Researcher: The target is the C-terminal domain-containing protein of a Streptomyces TetR family regulator. Its site spans helices and loops, mixing nonpolar and charged residues.

Target: MQDQRLRETHTGRVDDPREKLLAIFTAVIEETGLPTFRGCPMLNTHTEFPDPQHPANRVAVTHEQRVRQWMRDLAADARAADPEQLADDLLLVLNGVYVTATVLGPQGPAQRAGELARRLIRTACDEPGRP

Starting 64-residue minibinder: MLELMAESIAEILKAGDFDEPVKREVAELLRRVFENGDDTAEAYEAITTALALLVREDRERRRQ

Computed backbone of the complex, before any changes:
């Protein structure tokens, strides 16, 4: 019994779906701090090659779809009231981090993404019946 | 995130009709991302380079 509680505590903290969602934003903010940072490689590629038959365009679209699904799965694991809505909200914020850091620098509004994500997660998971 | 980007590139590389030298070079870059995921700078550059190779291969095919 005691050993199981300790394992659940440690596993819950490591495997907490809310913390996993937030960690995505932490990782992206770290990318924006790289001296060689020049935006999201996938979004940049899509913008440069909008032809949907171009392989690089397809990679970018495939990637965005995978991120959306990843966030949806984590949102469902976090028991969000509407996992698809939370995932789409977080995807918008995540892509905004890349674009805003590119245009206004890594020390600009992109730094607020973690707080915004926390508010969106809290609203979606802790306020039942509200989108 | 960069590892998920590598997986996305790998999927398109596998499905596409790329020359073997390009497939091999891109696969090596993706291997570095999976093996060195803790080095964000190296992974970011590997992803950027892999995408540039895919672009160059397609452009050369369209010219021919």
């Amino acid at each position: 019994m005691q050993d199981q509680r300790l394992r659940e505590t440690h596993t819950g903290r490591v495997d907490d779906p809310r913390e996993k969602l937030l960690a995505i934003f932490t990782a992206v903010i770290e990318e924006t701090g790289l001296p060689t940072f020049r935006g999201c490689p996938m979004l940049n590629t899509h913008t440069e090659f909008p032809d949907p038959q171009h392989p690089a365009n397809r990679v970018a679209v495939t990637h965005e779809q995978r991120v959306r699904q990843w966030m949806r799965d984590l949102a469902a694991d976090a028991r969000a009231a509407d996992p698809e809505q939370l995932a789409d909200d977080l995807l918008l914020v995540l892509n905004g981090v890349y674009v805003t850091a590119t245009v206004l620098g890594p020390q600009g509004p992109a730094q607020r993404a973690g707080e915004l994500a926390r508010r969106l997660i809290r609203t979606a998971c802790d306020e039942p019946g509200r989108p | 995130m960069l590892e998920l980007m590598a997986e996305s590139i790998a999927e398109i590389l596998k499905a596409g009709d790329f020359d073997e030298p390009v497939k091999r070079e891109v696969a090596e870059l993706l291997r570095r991302v999976f093996e060195n995921g803790d080095d964000t700078a190296e992974a970011y550059e590997a992803i950027t380079t892999a995408l540039a190779l895919l672009v160059r291969e397609d452009r050369e095919r369209r010219r021919q």

Modeller: All structures and binding outcomes here are computational estimates, not measurements. Each mutant is compared with the parent, the best binder so far.

Researcher: Binder Tyr44 hydrogen-bonds to the backbone of target Arg38 and Gly39, Glu45 engages target Thr36 and Arg38, and Ile47 touches target Pro41. Will the target be bound less tightly after Y44F, E45N and I47V?

Modeller: Yes, far less tightly, by prediction. Phe44 keeps its packing but lacks the hydroxyl for those backbone bonds, while Asn45 and Val47 lose steady contact. Any of these losses could contribute.

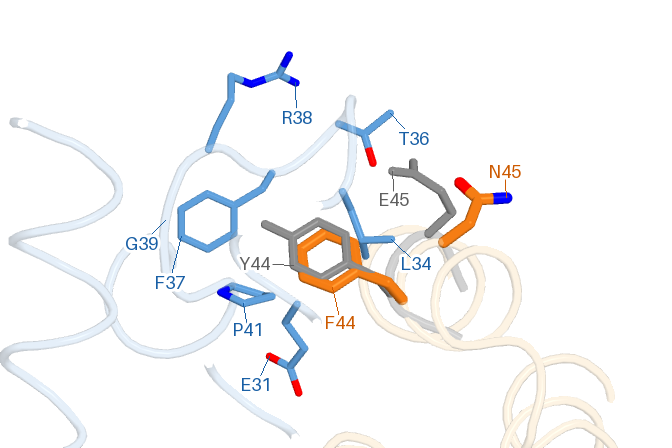
Y44F and E45N near target Thr36, Arg38 and Gly39, with old side chains gray, new ones orange and target residues blue. In every panel, a dashed line is a polar contact in that particular model; only those that persist from model to model count as bonds in the text.

Researcher: Leu4 lies against target His63, Arg66, Val67 and Trp70, and Asp58 hydrogen-bonds to target His54. Are L4P and D58Y bad news for binding?

Modeller: No, they are predicted to be good news, and both carry forward. Pro4 keeps only target Trp70, but binder Met1 gains contacts. Tyr58 rests on target His54 and Pro55 and hydrogen-bonds to Asp51. Either site could explain the gain.

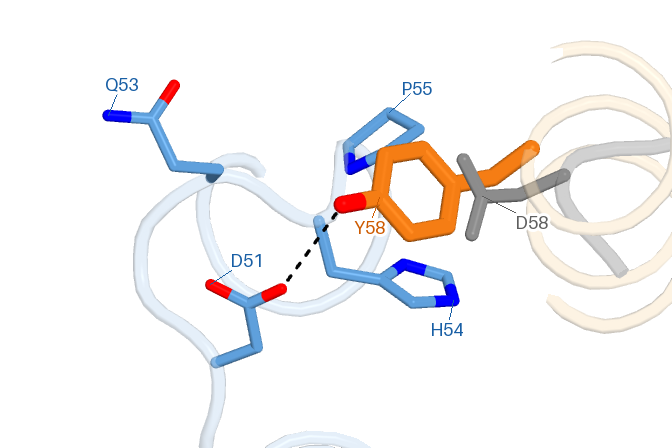
D58Y near target Asp51, His54 and Pro55.

Researcher: Leu2 touches target Glu31, and Glu11 pairs with target Arg66. Describe the change in predicted affinity from L2F, E11S, I47T and Y58F.

Modeller: It falls sharply. No reliable bound arrangement emerges, so contacts cannot say which mutation matters.

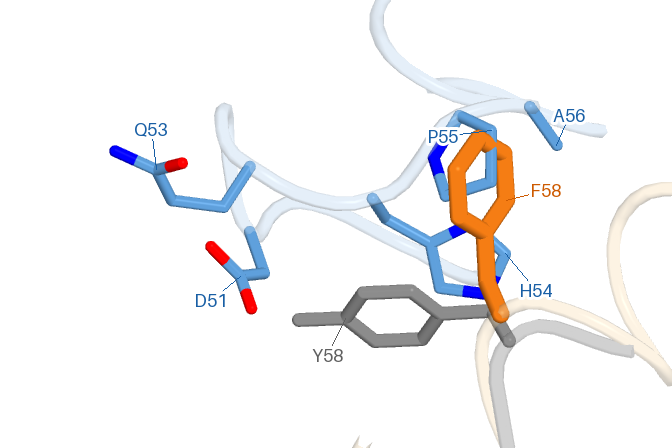
Y58F overlaid on the parent's pose, near target Asp51 and His54.

Researcher: Ile12 sits against target Arg58 and Val59. Does I12V make this a better binder?

Modeller: No, predicted binding is about the same, and the parent stays. Val12 keeps both contacts and adds target Thr62, so the extra methyl group seems dispensable.

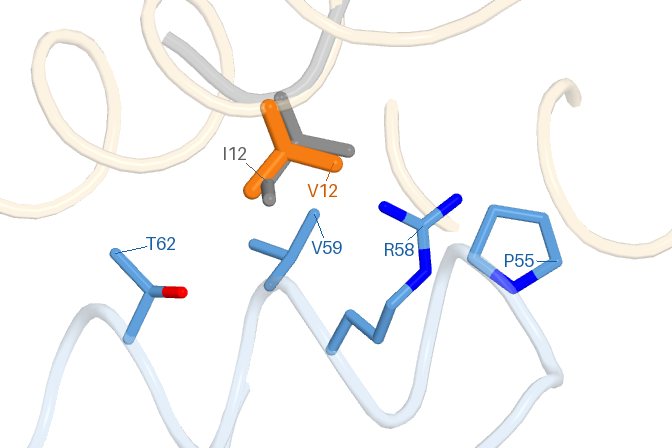
I12V near target Arg58, Val59 and Thr62.

Researcher: Met5, in the first helix, nestles against target Pro41, Met42 and His63. Will the target be bound less tightly after M5E?

Modeller: Yes, much less tightly in the prediction, with no dependable pose. Burying a charge against this largely nonpolar patch is probably costly.

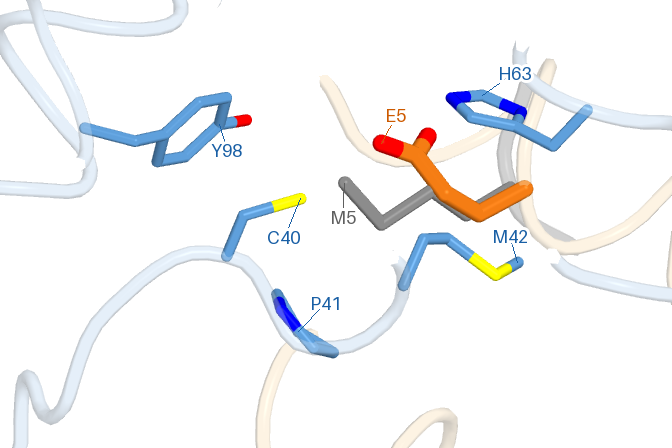
M5E overlaid on the parent's pose, near target Pro41, Met42 and His63.

Researcher: Met1 contacts target Ile24, Val28, Val67, Trp70 and Leu94. Ile47 touches target Pro41, which Thr48 only grazes. Are M1Q, I47F and T48I bad news?

Modeller: Yes, very bad news for predicted binding, and the binder's placement becomes uncertain. Polarity at position 1 or crowding near target Pro41 might be responsible.

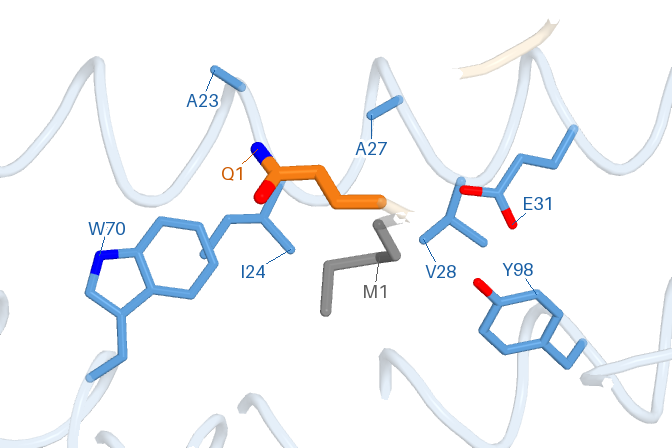
M1Q overlaid on the parent's pose, near target Ile24, Val28 and Trp70.

Researcher: Leu54, in the third helix, only brushes target His54, Pro55, Ala56 and Val59. Does L54I make a better binder?

Modeller: Yes, it is predicted to, and it joins the parent. Ile54 settles onto target Pro55 and Ala56, suggesting that branching nearer the backbone fits this surface better.

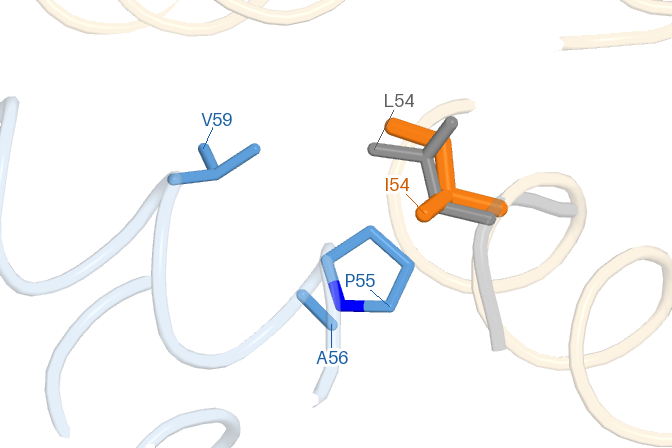
L54I near target Pro55, Ala56 and Val59.

Researcher: Phe18 touches target Pro55, Glu45 bonds to target Thr36, and Tyr44 and Leu51 both meet target Pro41. How does predicted affinity change with F18Y, Y44W, E45I and L51Y?

Modeller: It drops steeply, leaving no trustworthy pose. Larger rings at 44 and 51 may crowd the interface, though neither is tested alone.

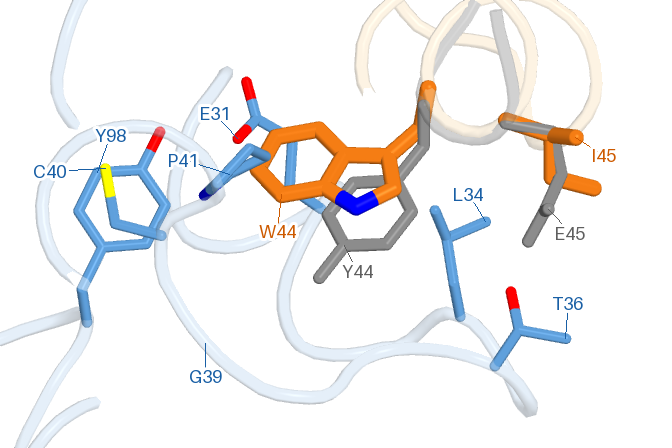
Y44W and E45I overlaid on the parent's pose, near target Leu34, Thr36 and Pro41.

Researcher: Ile12 now touches target Arg58, Val59 and Thr62. The binder's loop residue Gly37 has no steady contact, and Ala41 grazes target Leu34. Will I12V, G37P and A41E loosen binding?

Modeller: No, modelled binding tightens, and all three are kept. Val12 loses target Arg58, Pro37 stays clear and Glu41 makes only glancing contact, so contacts don't explain it. Since I12V alone is neutral in an earlier parent, the others may matter, perhaps through proline stiffening the loop.

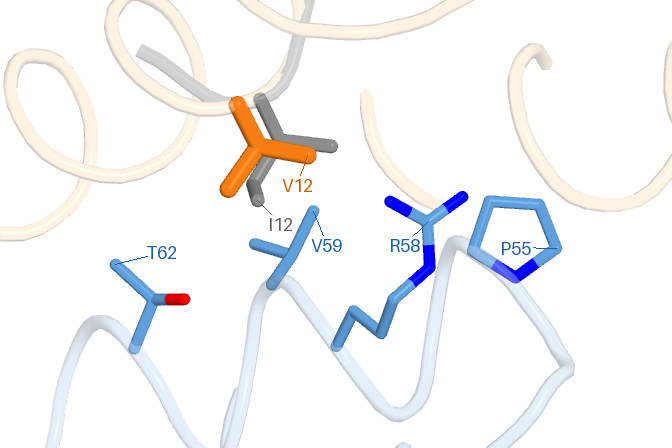
I12V beside target Arg58, Val59 and Thr62.

Researcher: Glu41 skims target Leu34, Ile47 meets target Pro41, Ile54 target Pro55 and Ala56, and Val55 target Phe49 and His54. Are E41L, I47V, I54V and V55S bad news?

Modeller: Yes, predicted binding weakens. Leu41 packs against target Leu34 and both new valines keep their partners, but Ser55 loses target His54. Three smaller side chains may fill the interface less well.

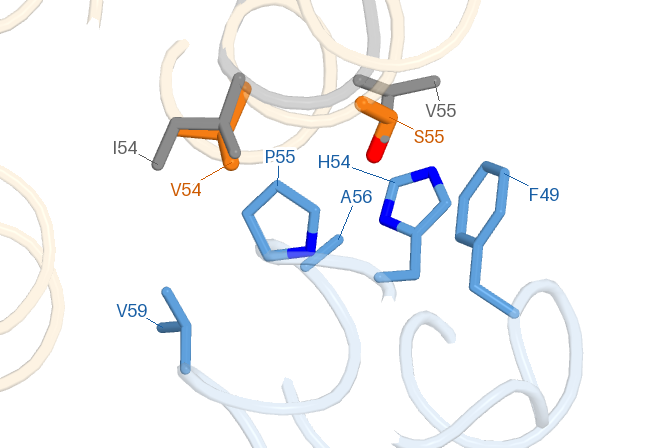
I54V and V55S near target Phe49, His54 and Pro55.

Researcher: Ile47's only partner is target Pro41. Describe the change in predicted affinity from I47E.

Modeller: It falls greatly, with no convincing pose. A carboxylate probably suits proline's nonpolar ring poorly, and might also disturb the binder's fold.

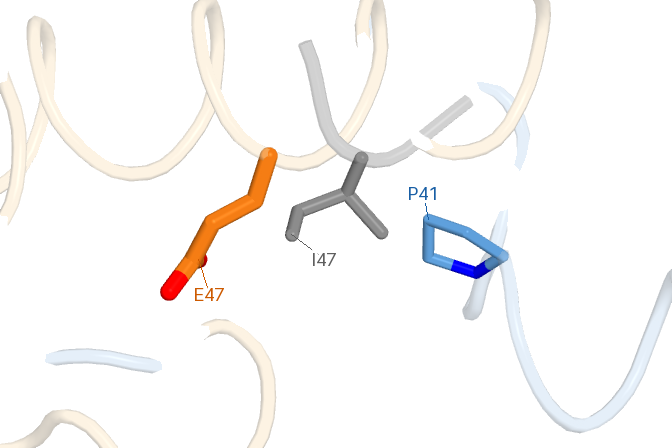
I47E overlaid on the parent's pose, near target Pro41.

Researcher: Leu2 touches target Glu31, while binder Glu28 and Ala46 have no lasting target contacts. Do L2F, E28D and A46D make a better binder?

Modeller: No, it is predicted to be much the same, so the parent stands. Phe2 still meets target Glu31 and neither aspartate engages the target, which may be why.

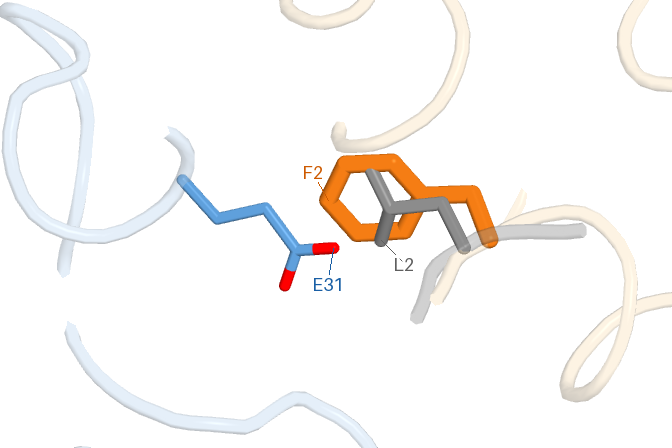
L2F near target Glu31.

Researcher: Met1 occupies the patch around target Val28 and Trp70, Leu2 meets target Glu31, and Tyr44 lies on target Leu34, Phe37 and Pro41. Will M1Q, L2A and Y44L loosen binding?

Modeller: Yes, looser binding is expected. Gln1 loses most of the nonpolar contacts, Ala2 hardly reaches the target, and Leu44 touches only target Glu31, without tyrosine's backbone bonds. These losses probably add up.

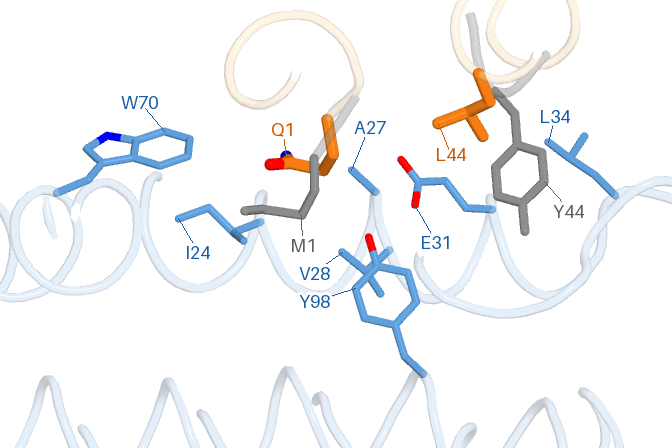
M1Q and Y44L near target Val28, Glu31 and Leu34.

Researcher: Met1 and Pro4 share target Trp70, Ile47 touches target Pro41, and Val55 target Phe49 and His54. Are M1L, P4Y, I47F and V55W bad news?

Modeller: Yes, computed binding is far worse, and the pose is unresolved. Three new aromatic side chains may be too bulky.

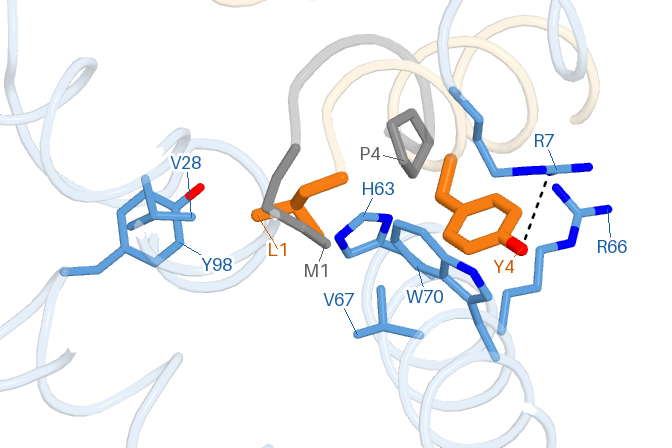
M1L and P4Y overlaid on the parent's pose, near target Val28, Val67 and Trp70.

Researcher: Leu2 meets target Glu31, Val12 target Val59 and Thr62, and Ile54 target Pro55 and Ala56. Thr40 hydrogen-bonds to target Glu30. What happens to predicted affinity with L2Y, V12Y, T40L and I54V?

Modeller: It falls sharply. Tyr2 adds target Pro41, Tyr12 shifts toward target Pro55, Leu40 loses the hydrogen bond, and Val54 loses target Ala56. The tyrosines may disturb the fit, but no cause is isolated.

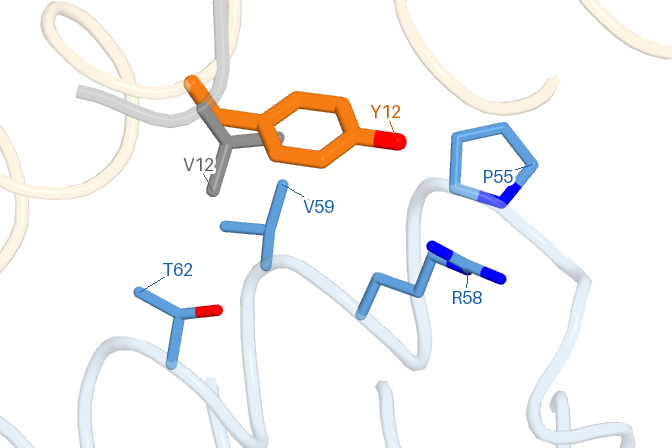
V12Y near target Pro55, Arg58 and Val59.

Researcher: Glu7 forms a salt bridge with target Arg66, and Ser8 hydrogen-bonds to target His63 and Arg66. Leu2 and Val55 sit as before. Will L2Y, E7K, S8N and V55A loosen binding?

Modeller: Yes, greatly, by prediction. Asn8 keeps both bonds and Tyr2 keeps target Glu31, but Lys7 loses the bridge and Ala55 loses target His54. Placing a positive charge beside arginine plausibly contributes.

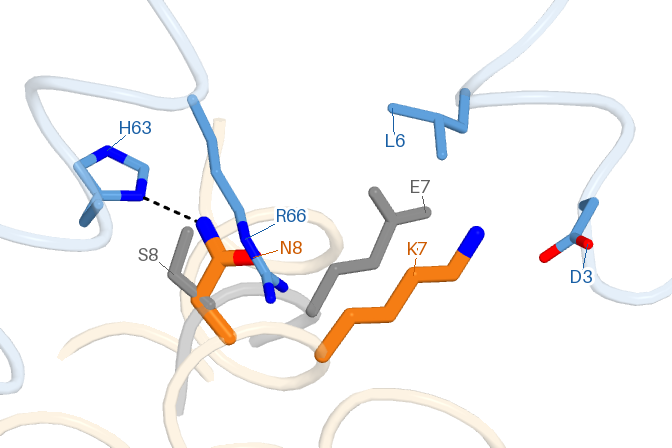
S8N and E7K near target His63 and Arg66.

Researcher: Met5 contacts target Pro41, Met42 and His63, and Phe18 target Pro55. Glu11 and Glu41 only skim the target. Are M5A, E11Q, F18L and E41Q bad news?

Modeller: Yes, very bad for modelled binding. Gln11 bonds to target Arg66, but Ala5 and Gln41 scarcely reach the target and Leu18 loses contact. Lost nonpolar packing is a likely cause.

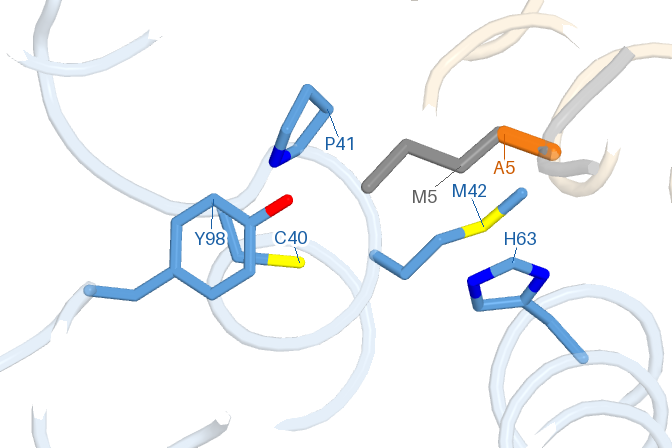
M5A near target Pro41, Met42 and His63.

Researcher: Leu2 touches target Glu31, Gly16 has no steady partner, Thr40 bonds to target Glu30, and Thr48 grazes target Pro41. Do L2F, G16T, T40L and T48N make a better binder?

Modeller: Yes, by prediction, and all four are kept. Phe2 adds target Leu34, Leu40 rests on target Glu30 and Leu34, Thr16 brushes target Pro55, and Asn48 packs against target Pro41. Binder Glu45 also regains its salt bridge with target Arg38. Closer packing along this target loop may help, though no single mutation can take the credit.

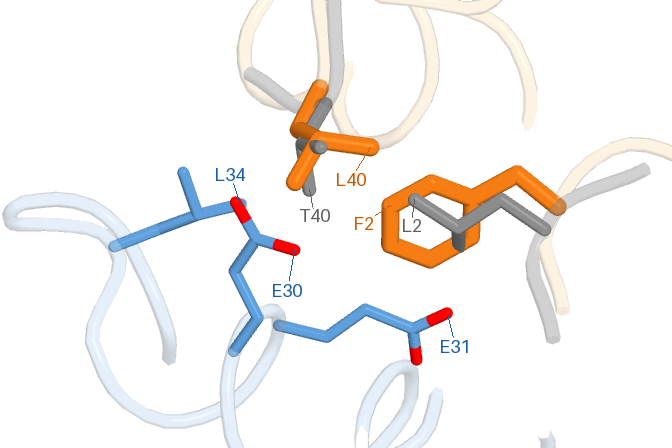
T40L and L2F near target Glu30, Glu31 and Leu34.

Researcher: Which design is best overall?

Modeller: That mutant, predicted to bind far better than the start, with a confidently modelled interface. It carries L2F, L4P, I12V, G16T, G37P, T40L, A41E, T48N, L54I and D58Y.

Its sequence: MFEPMAESIAEVLKATDFDEPVKREVAELLRRVFENPDDLEEAYEAINTALALIVREYRERRRQ

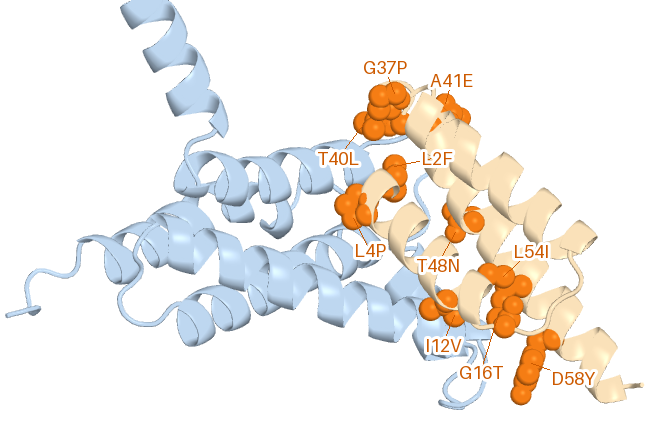
The final complex, with the target pale blue, the binder pale orange and side chains that differ from the start as orange spheres.

Researcher: What does this target want from a binder?

Modeller: The predictions favor medium-sized nonpolar side chains around target Pro41, supplied by binder Met5, Ile47 and Leu51, and isoleucine at 54 against target Pro55 and Ala56. Isoleucine or valine serves at 12.

With less certainty, because the mutations come in groups, they favor Met1 against target Val28 and Trp70, Val55 and Tyr58 against target His54, Tyr44 bonding to the target's loop backbone, and glutamates at 7 and 45 facing target Arg66 and Arg38.

They most clearly disfavor glutamate at binder positions 5 and 47. Combinations that shrink the nonpolar contacts, remove Tyr44's hydroxyl, reverse Glu7's charge or add several large rings are also predicted to bind less well.